Biochemist: The target is the CRISPR system Cms protein Csm2 from Gammaproteobacteria, and the binder is a nanobody.

Target sequence: MSYQSNQNRTASINLTPIILVTPSAELYDTLAESTAKTIANPAKRGVNKASQLRGFYDELVMWEQRLRQATDIEFNQQLPLIRMINAKVAYAKGRDLVDENYFQLIRHCLNQIKDKETLRNCKLFLEAFMGFYKVYGEK

Starting nanobody sequence: QVQLAESGGGLVQPGGSLRLSCSASGGTSGLWVMGWYRQAPGKQRELVASILMFGRPRTNYADSVKGRFTISRDNVEKRVYLEMNNLKPEDTAVYYCNAFVGMRDYWGQGTQVTVSS

Here is the predicted structure of the unmutated complex.
């Protein structure tokens, strides 16, 4: 079975170009926009509501704010807790509140966080994503 | 503090037209989206139309207004317009301007649109 065959019904998210270590000119623009369009069009009804996704974004914003003045040691001590957002999204997926595309997106982004700069870039990407989600995901 | 000023509501006969206008001022750095919501008595506020305020104009419309309403913008002046054509009694509501700035929603005071013979 090919995972590619499902593109005819629900656009699959393309994670490869989402690179937070060296942000491209497109990262906070066309990549965030196309990502928002994909997440806004889930196969299952009632998933990926903006309020649900906003909660995960708000948690990441809290971590970015809290760690702006952190030393490298302090940052590394908190990194496992930032990664726990993945578990929270997986729990939401198990309750049919978010879909696999959103879960994979968040995991892909969080796995790239290694320091304050990549945390900031992750926050900025999800901020742009939520901005486009206001247009594409609001019903 | 973002402030929204709406205008253009009023009373119109079925089949008529109105144009709403809204401008955003004060702290509009980071303005992402503007749009219009409406609320009829006893009902929840619902999206009417929204538009991206930068780049190419991306729009979203409620199904109930597609083909009759057109949202447009002046992103230099931070202004949005709603052209409402072929108005129906069910379009009667208070229409609220919305602006999404700094990941927060801001709302106008509302303008009444009444469609009645």
């Amino acid at each position: 079975m090919s995972y590619q065959s499902n593109q005819n019904r629900t656009a699959s998210i393309n994670l490869t170009p989402i690179i937070l270590v060296t942000p491209s000119a497109e990262l906070y623009d066309t990549l965030a926009e196309s990502t928002a369009k994909t997440i806004a069009n889930p196969a299952k009804r009632g998933v990926n509501k903006a309020s649900q996704l906003r909660g995960f974004y708000d948690e990441l914003v809290m971590w970015e704010q809290r760690l702006r003045q952190a030393t490298d040691i302090e940052f590394n001590q908190q990194l496992p807790l930032i990664r726990m957002i993945n578990a929270k999204v997986a729990y939401a997926k198990g309750r049919d509140l978010v879909d696999e595309n959103y879960f994979q997106l968040i995991r892909h982004c969080l796995n790239q966080i290694k320091d304050k700069e990549t945390l900031r870039n992750c926050k900025l990407f999800l901020e742009a994503f939520m901005g486009f989600y206001k247009v594409y995901g609001e019903k | 503090q973002v402030q929204l000023a709406e205008s253009g509501g009023g009373l119109v006969q079925p089949g008529g037209s109105l144009r709403l206008s809204c401008s955003a001022s004060g702290g509009t750095s980071g303005l992402w989206v503007m749009g219009w919501y409406r609320q009829a008595p006893g009902k929840q506020r619902e999206l009417v139309a929204s538009i991206l305020m930068f780049g190419r104009p991306r729009t979203n419309y409620a199904d109930s207004v597609k083909g009759r309403f057109t949202i447009s913008r002046d992103n230099v002046e931070k202004r949005v317009y709603l052209e409402m054509n072929n108005l129906k009694p069910e379009d009667t509501a208070v229409y609220y301007c919305n602006a999404f700035v700094g990941m927060r929603d801001y709302w106008g005071q509302g303008t009444q649109v009444t469609v009645s013979s």

Numbering runs sequentially along each chain, with no antibody scheme. What does the site look like?

Structural biologist: It is mostly helical. The nanobody's W32 and V33 in CDR1, with L52 and F54 in CDR2, cover a patch formed by target A128, G131, F132, K134 and V135. Binder R58 reaches target E33 and Y136, while framework residues Y37 and N60 add hydrogen bonds. In CDR3, F100 and D105 meet target K134, and M103 lies against target Y57, E127 and M130. All structures and outcomes here are computed, and none is confirmed by experiment.

Biochemist: What happens with S50L/F100Q/M103N?

Structural biologist: Predicted affinity decreases sharply, so the start remains the running best. Originally, S50 in CDR2 grazes target V135, F100 rests on target K134, and M103 combines its side-chain packing with a backbone hydrogen bond to target R54. The mutant has no reliable pose. Polar amides may be poor substitutes for the hydrophobic CDR3 residues, or leucine may crowd position 50, but these effects cannot be separated.

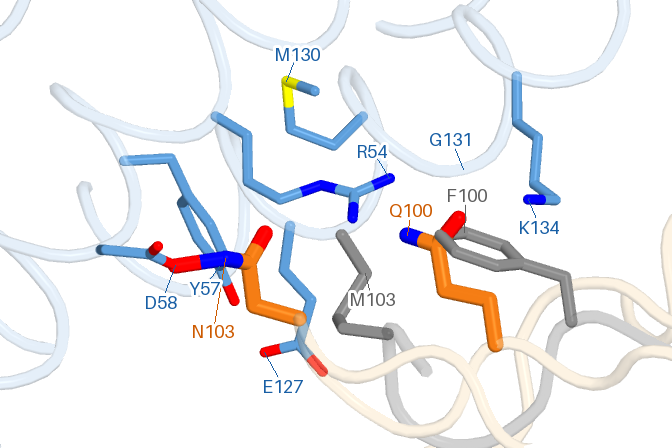
Binder changes M103N and F100Q near target R54, Y57, E127, M130 and K134, with old side chains gray, new ones orange and target residues blue. Only one of the repeated predictions is pictured each time, with dashes for its possible hydrogen bonds; the text follows the consensus of the predictions, so the two can differ.

Biochemist: And W32Y/F54L/R58P?

Structural biologist: The modelled interaction gets much weaker. Binder W32 covers target A128, G131 and F132 and hydrogen-bonds to the G131 backbone, while binder F54 also leans on F132. R58 forms a salt bridge with target E33 and both packs against and hydrogen-bonds to target Y136. The new contacts are uncertain. Smaller side chains could leave gaps and proline could distort CDR2, though no single change can be blamed.

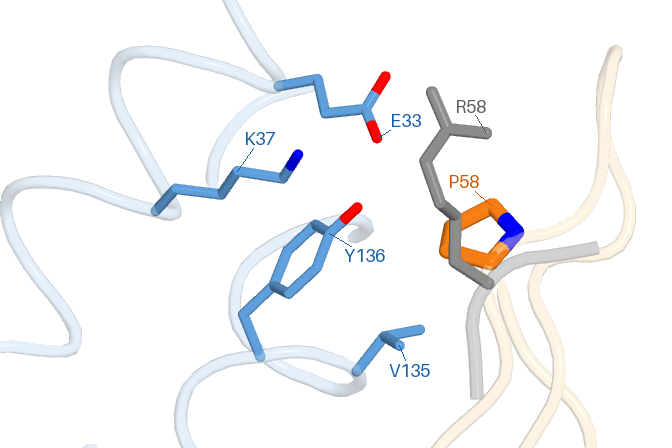
Binder change R58P with target E33, K37, V135 and Y136.

Biochemist: What does L31M do?

Structural biologist: Computed binding goes down. L31, in CDR1, has no consistent contact with the target, and the methionine mutant cannot be placed with confidence. The contacts do not explain this loss.

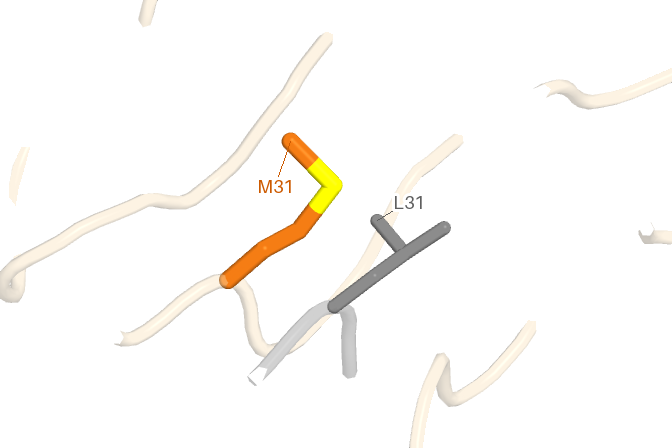
Binder change L31M, with no target residue close enough to be drawn.

Biochemist: How about R58H?

Structural biologist: That mutant is predicted to bind far more weakly, and its pose is unresolved. Histidine is shorter than arginine and mostly neutral, so it probably cannot keep the salt bridge to target E33. Its rigid ring might also fit badly beside target Y136. This result alone cannot distinguish a lost contact from a poor fit.

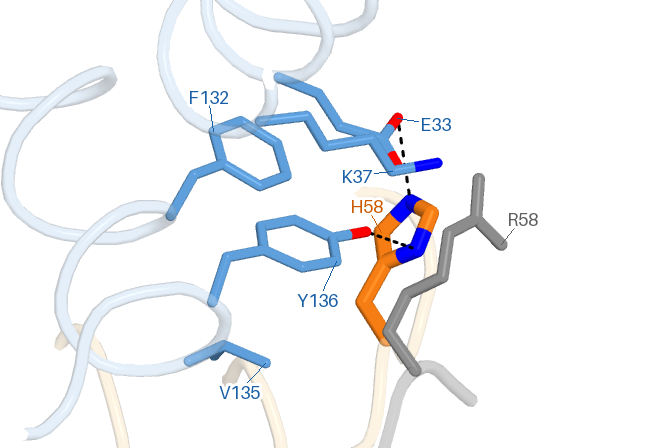
Binder change R58H with target E33, K37, F132, V135 and Y136.

Biochemist: What comes of V33Q?

Structural biologist: Predicted affinity decreases greatly. Binder V33 sits against target K134 and V135, where a compact hydrophobic group suits the lysine's carbon chain and the neighbouring valine. There is no dependable pose for glutamine, but it is plausibly too long and polar for that space.

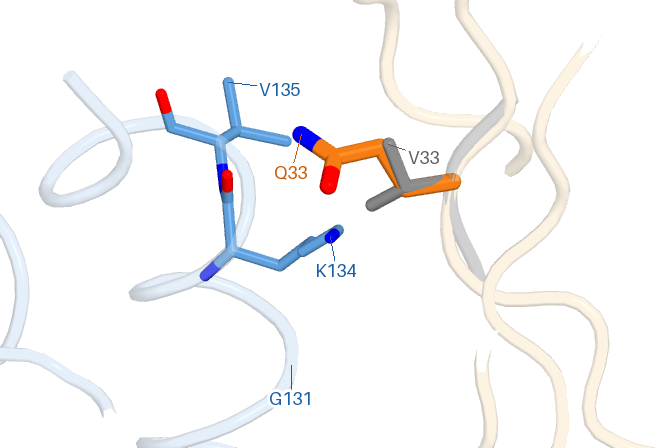
Binder change V33Q, laid onto the earlier design's pose, with target G131, K134 and V135.

Biochemist: And L52Y?

Structural biologist: Computed binding goes down steeply. Binder L52 nestles against target F132 and V135, a good match of nonpolar surfaces. Where tyrosine would sit is unclear, but its larger ring and hydroxyl may be hard to accommodate there.

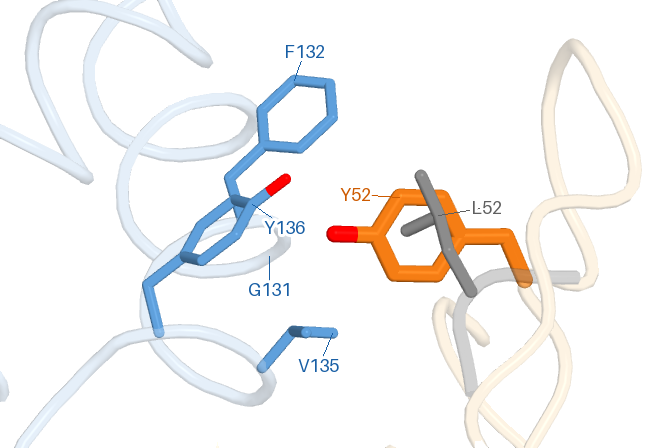
Binder change L52Y with target G131, F132, V135 and Y136.

Biochemist: How does R58F/F100L/D105M fare?

Structural biologist: The modelled interaction gets far weaker, and the start is still the running best. No trustworthy pose emerges, but neutral side chains cannot preserve the salt bridges from binder R58 to target E33 and from binder D105 to target K134. F100L also removes the ring lying against that lysine. Any of these could contribute.

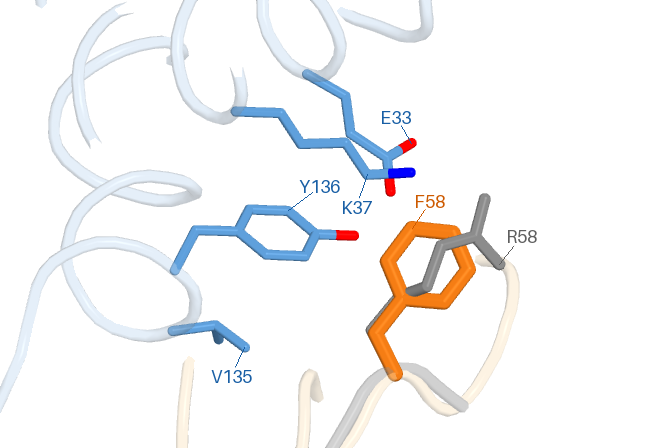
Binder change R58F, laid onto the earlier design's pose, with target E33, K37, V135 and Y136.

Biochemist: What about L31M/R58G/T59I?

Structural biologist: It is predicted to bind more tightly and becomes the running best, with all three changes carried forward. Binder G58 gives up arginine's bonds to target E33 and Y136 and only brushes V135 and Y136. I59 in CDR2 grazes target V135 as threonine does, and position 31 still has no stable contact. Elsewhere, binder M103 gains packing against target R54.

So the salt bridge from position 58 is dispensable in this combination. Glycine removes a positive charge near target K37 and may let CDR2 settle in a way that histidine, phenylalanine and proline would not. That is only an inference, since neither R58G nor T59I appears alone, and L31M by itself lowers predicted affinity.

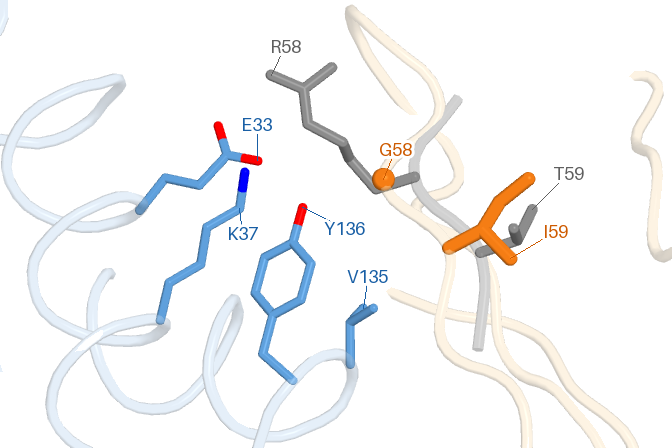
Binder changes R58G and T59I with target E33, K37, V135 and Y136.

Biochemist: On that background, what does S50F do?

Structural biologist: Computed binding goes down a long way. The small binder S50 only just reaches target K134 and V135. The mutant has no convincing placement, but a phenyl ring may need more room than this gap offers.

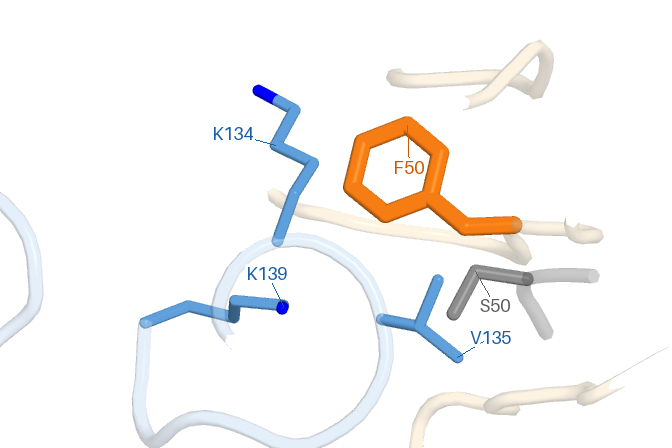
Binder change S50F with target K134, V135 and K139.

Biochemist: And S50N?

Structural biologist: Predicted affinity is about the same, so serine stays. In place of serine's glancing contact, binder N50 hydrogen-bonds to the backbone of target K134 and packs against V135. The cost of stripping water from the amide may cancel what those contacts add.

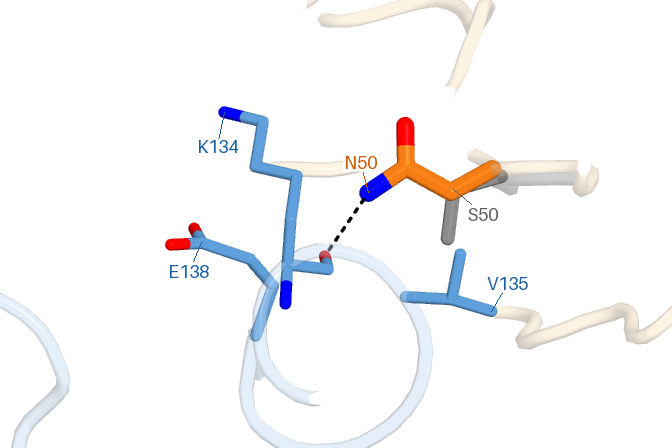
Binder change S50N with target K134, V135 and E138.

Biochemist: What is the effect of I59R?

Structural biologist: The modelled interaction gets weaker, and isoleucine is kept. Binder I59 skims target V135, while arginine skims both V135 and Y136. Such faint contacts offer no clear reason for the difference.

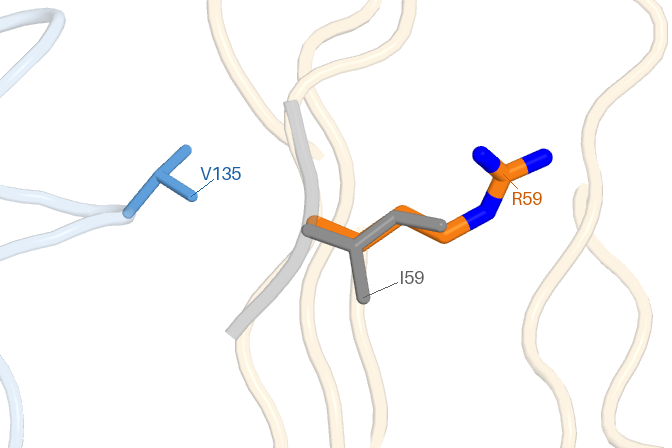
Binder change I59R with target V135.

Biochemist: How about S50R?

Structural biologist: This mutant is predicted to bind much more weakly. Serine fits beside target K134 and V135, whereas arginine leaves the pose uncertain. Crowding would be consistent with the phenylalanine mutant and the combination containing S50L, and a positive charge near target K134 could add repulsion.

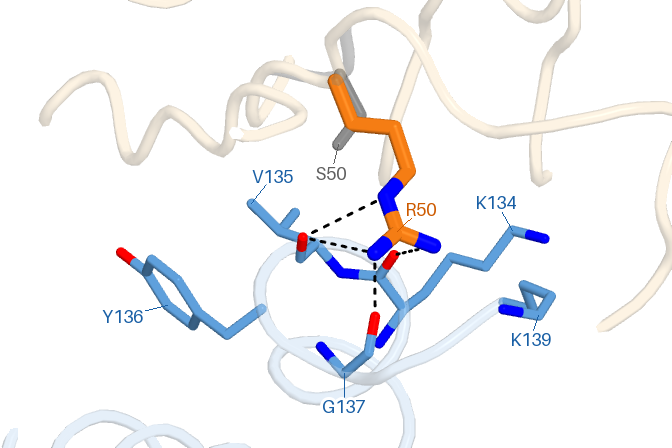
Binder change S50R with target K134, V135, Y136 and K139.

Biochemist: And S50T?

Structural biologist: Predicted affinity increases, making this the running best. Where serine makes only light contact, binder T50 packs against target V135 and hydrogen-bonds to its backbone. Binder Y37 also regains the hydrogen bond to target E138 seen in the starting design. Threonine keeps the hydroxyl and adds just a methyl group, which probably fills the gap without crowding it.

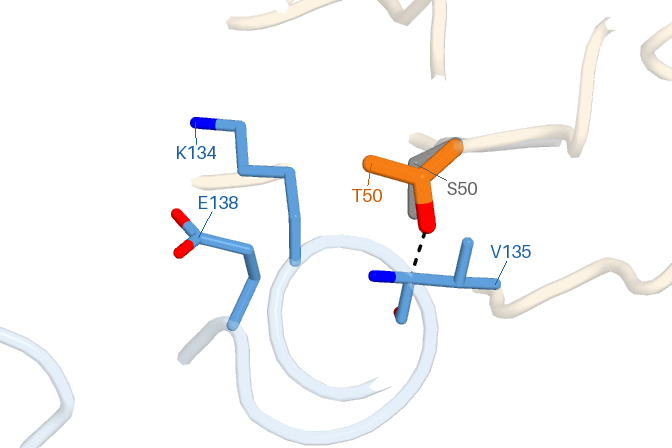
Binder change S50T with target K134, V135 and E138.

Biochemist: What happens with F54T?

Structural biologist: Computed binding goes up, and the change joins the running best. Binder F54 rests on target F132, whereas T54 has no persistent target contact. Losing that packing does not explain the gain. A smaller, polar residue might let CDR2 sit more comfortably, but that is conjecture.

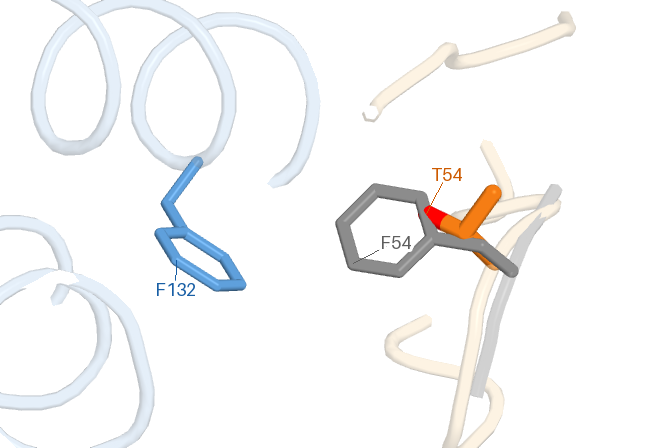
Binder change F54T with target F132.

Biochemist: And M103L?

Structural biologist: The modelled interaction is essentially unchanged, so methionine stays. Binder L103 keeps the backbone hydrogen bond to target R54 and the packing against Y57, E127 and M130, losing only the packing against R54. This patch seems to accept either hydrophobic side chain, as they are similar in size.

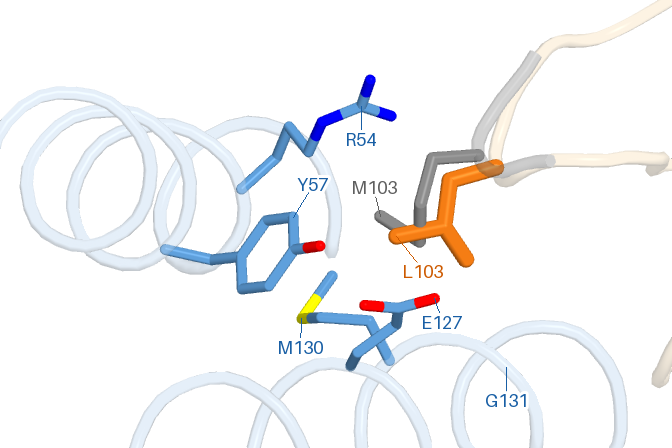
Binder change M103L with target R54, Y57, E127 and M130.

Biochemist: Which design comes out best overall?

Structural biologist: The one carrying L31M/S50T/F54T/R58G/T59I. It is predicted to bind far more tightly than the start, and its interface is modelled with confidence.

Final nanobody sequence: QVQLAESGGGLVQPGGSLRLSCSASGGTSGMWVMGWYRQAPGKQRELVATILMTGRPGINYADSVKGRFTISRDNVEKRVYLEMNNLKPEDTAVYYCNAFVGMRDYWGQGTQVTVSS

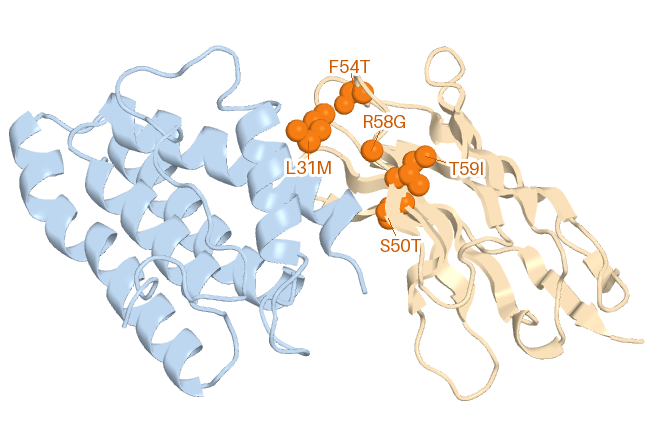
The whole final complex, with the target pale blue, the binder pale orange and side chains that differ from the start as orange spheres.

Biochemist: Does it use the same contacts as the start?

Structural biologist: Many persist, but some roles shift. Binder M31 now covers target A128, G131 and F132, the patch that W32 occupies in the starting design. Binder R56 forms salt bridges with target D29 and E33, so E33 has an arginine partner even without R58. The binder's framework L47 also lies against target E138. These shifts cannot be assigned to any one change.

Biochemist: So what does this target want from a binder?

Structural biologist: The predictions favor a close fit around target K134 and V135. The lysine is met by packing from binder V33 and F100, a hydrogen bond from Y37 and the negative charge of D105. The valine is surrounded by binder V33, T50, L52 and N60, with T50 and N60 also bonding to its backbone. Beyond that core, the favored design has hydrophobic M31 beside target F132, positive R56 facing target D29 and E33, and M103 against target Y57 and M130, where leucine serves about as well.

Single changes support compact hydrophobic residues at binder positions 33 and 52, threonine at 50 and 54, and isoleucine over arginine at 59. Glycine at 58 is favored only as part of a combination, and the case for F100 and D105 rests on their contacts and on combined changes. The predictions argue against bulky residues at 50, glutamine at 33, tyrosine at 52 and histidine at 58, and, less directly, against making the hydrophobic CDR3 contacts polar.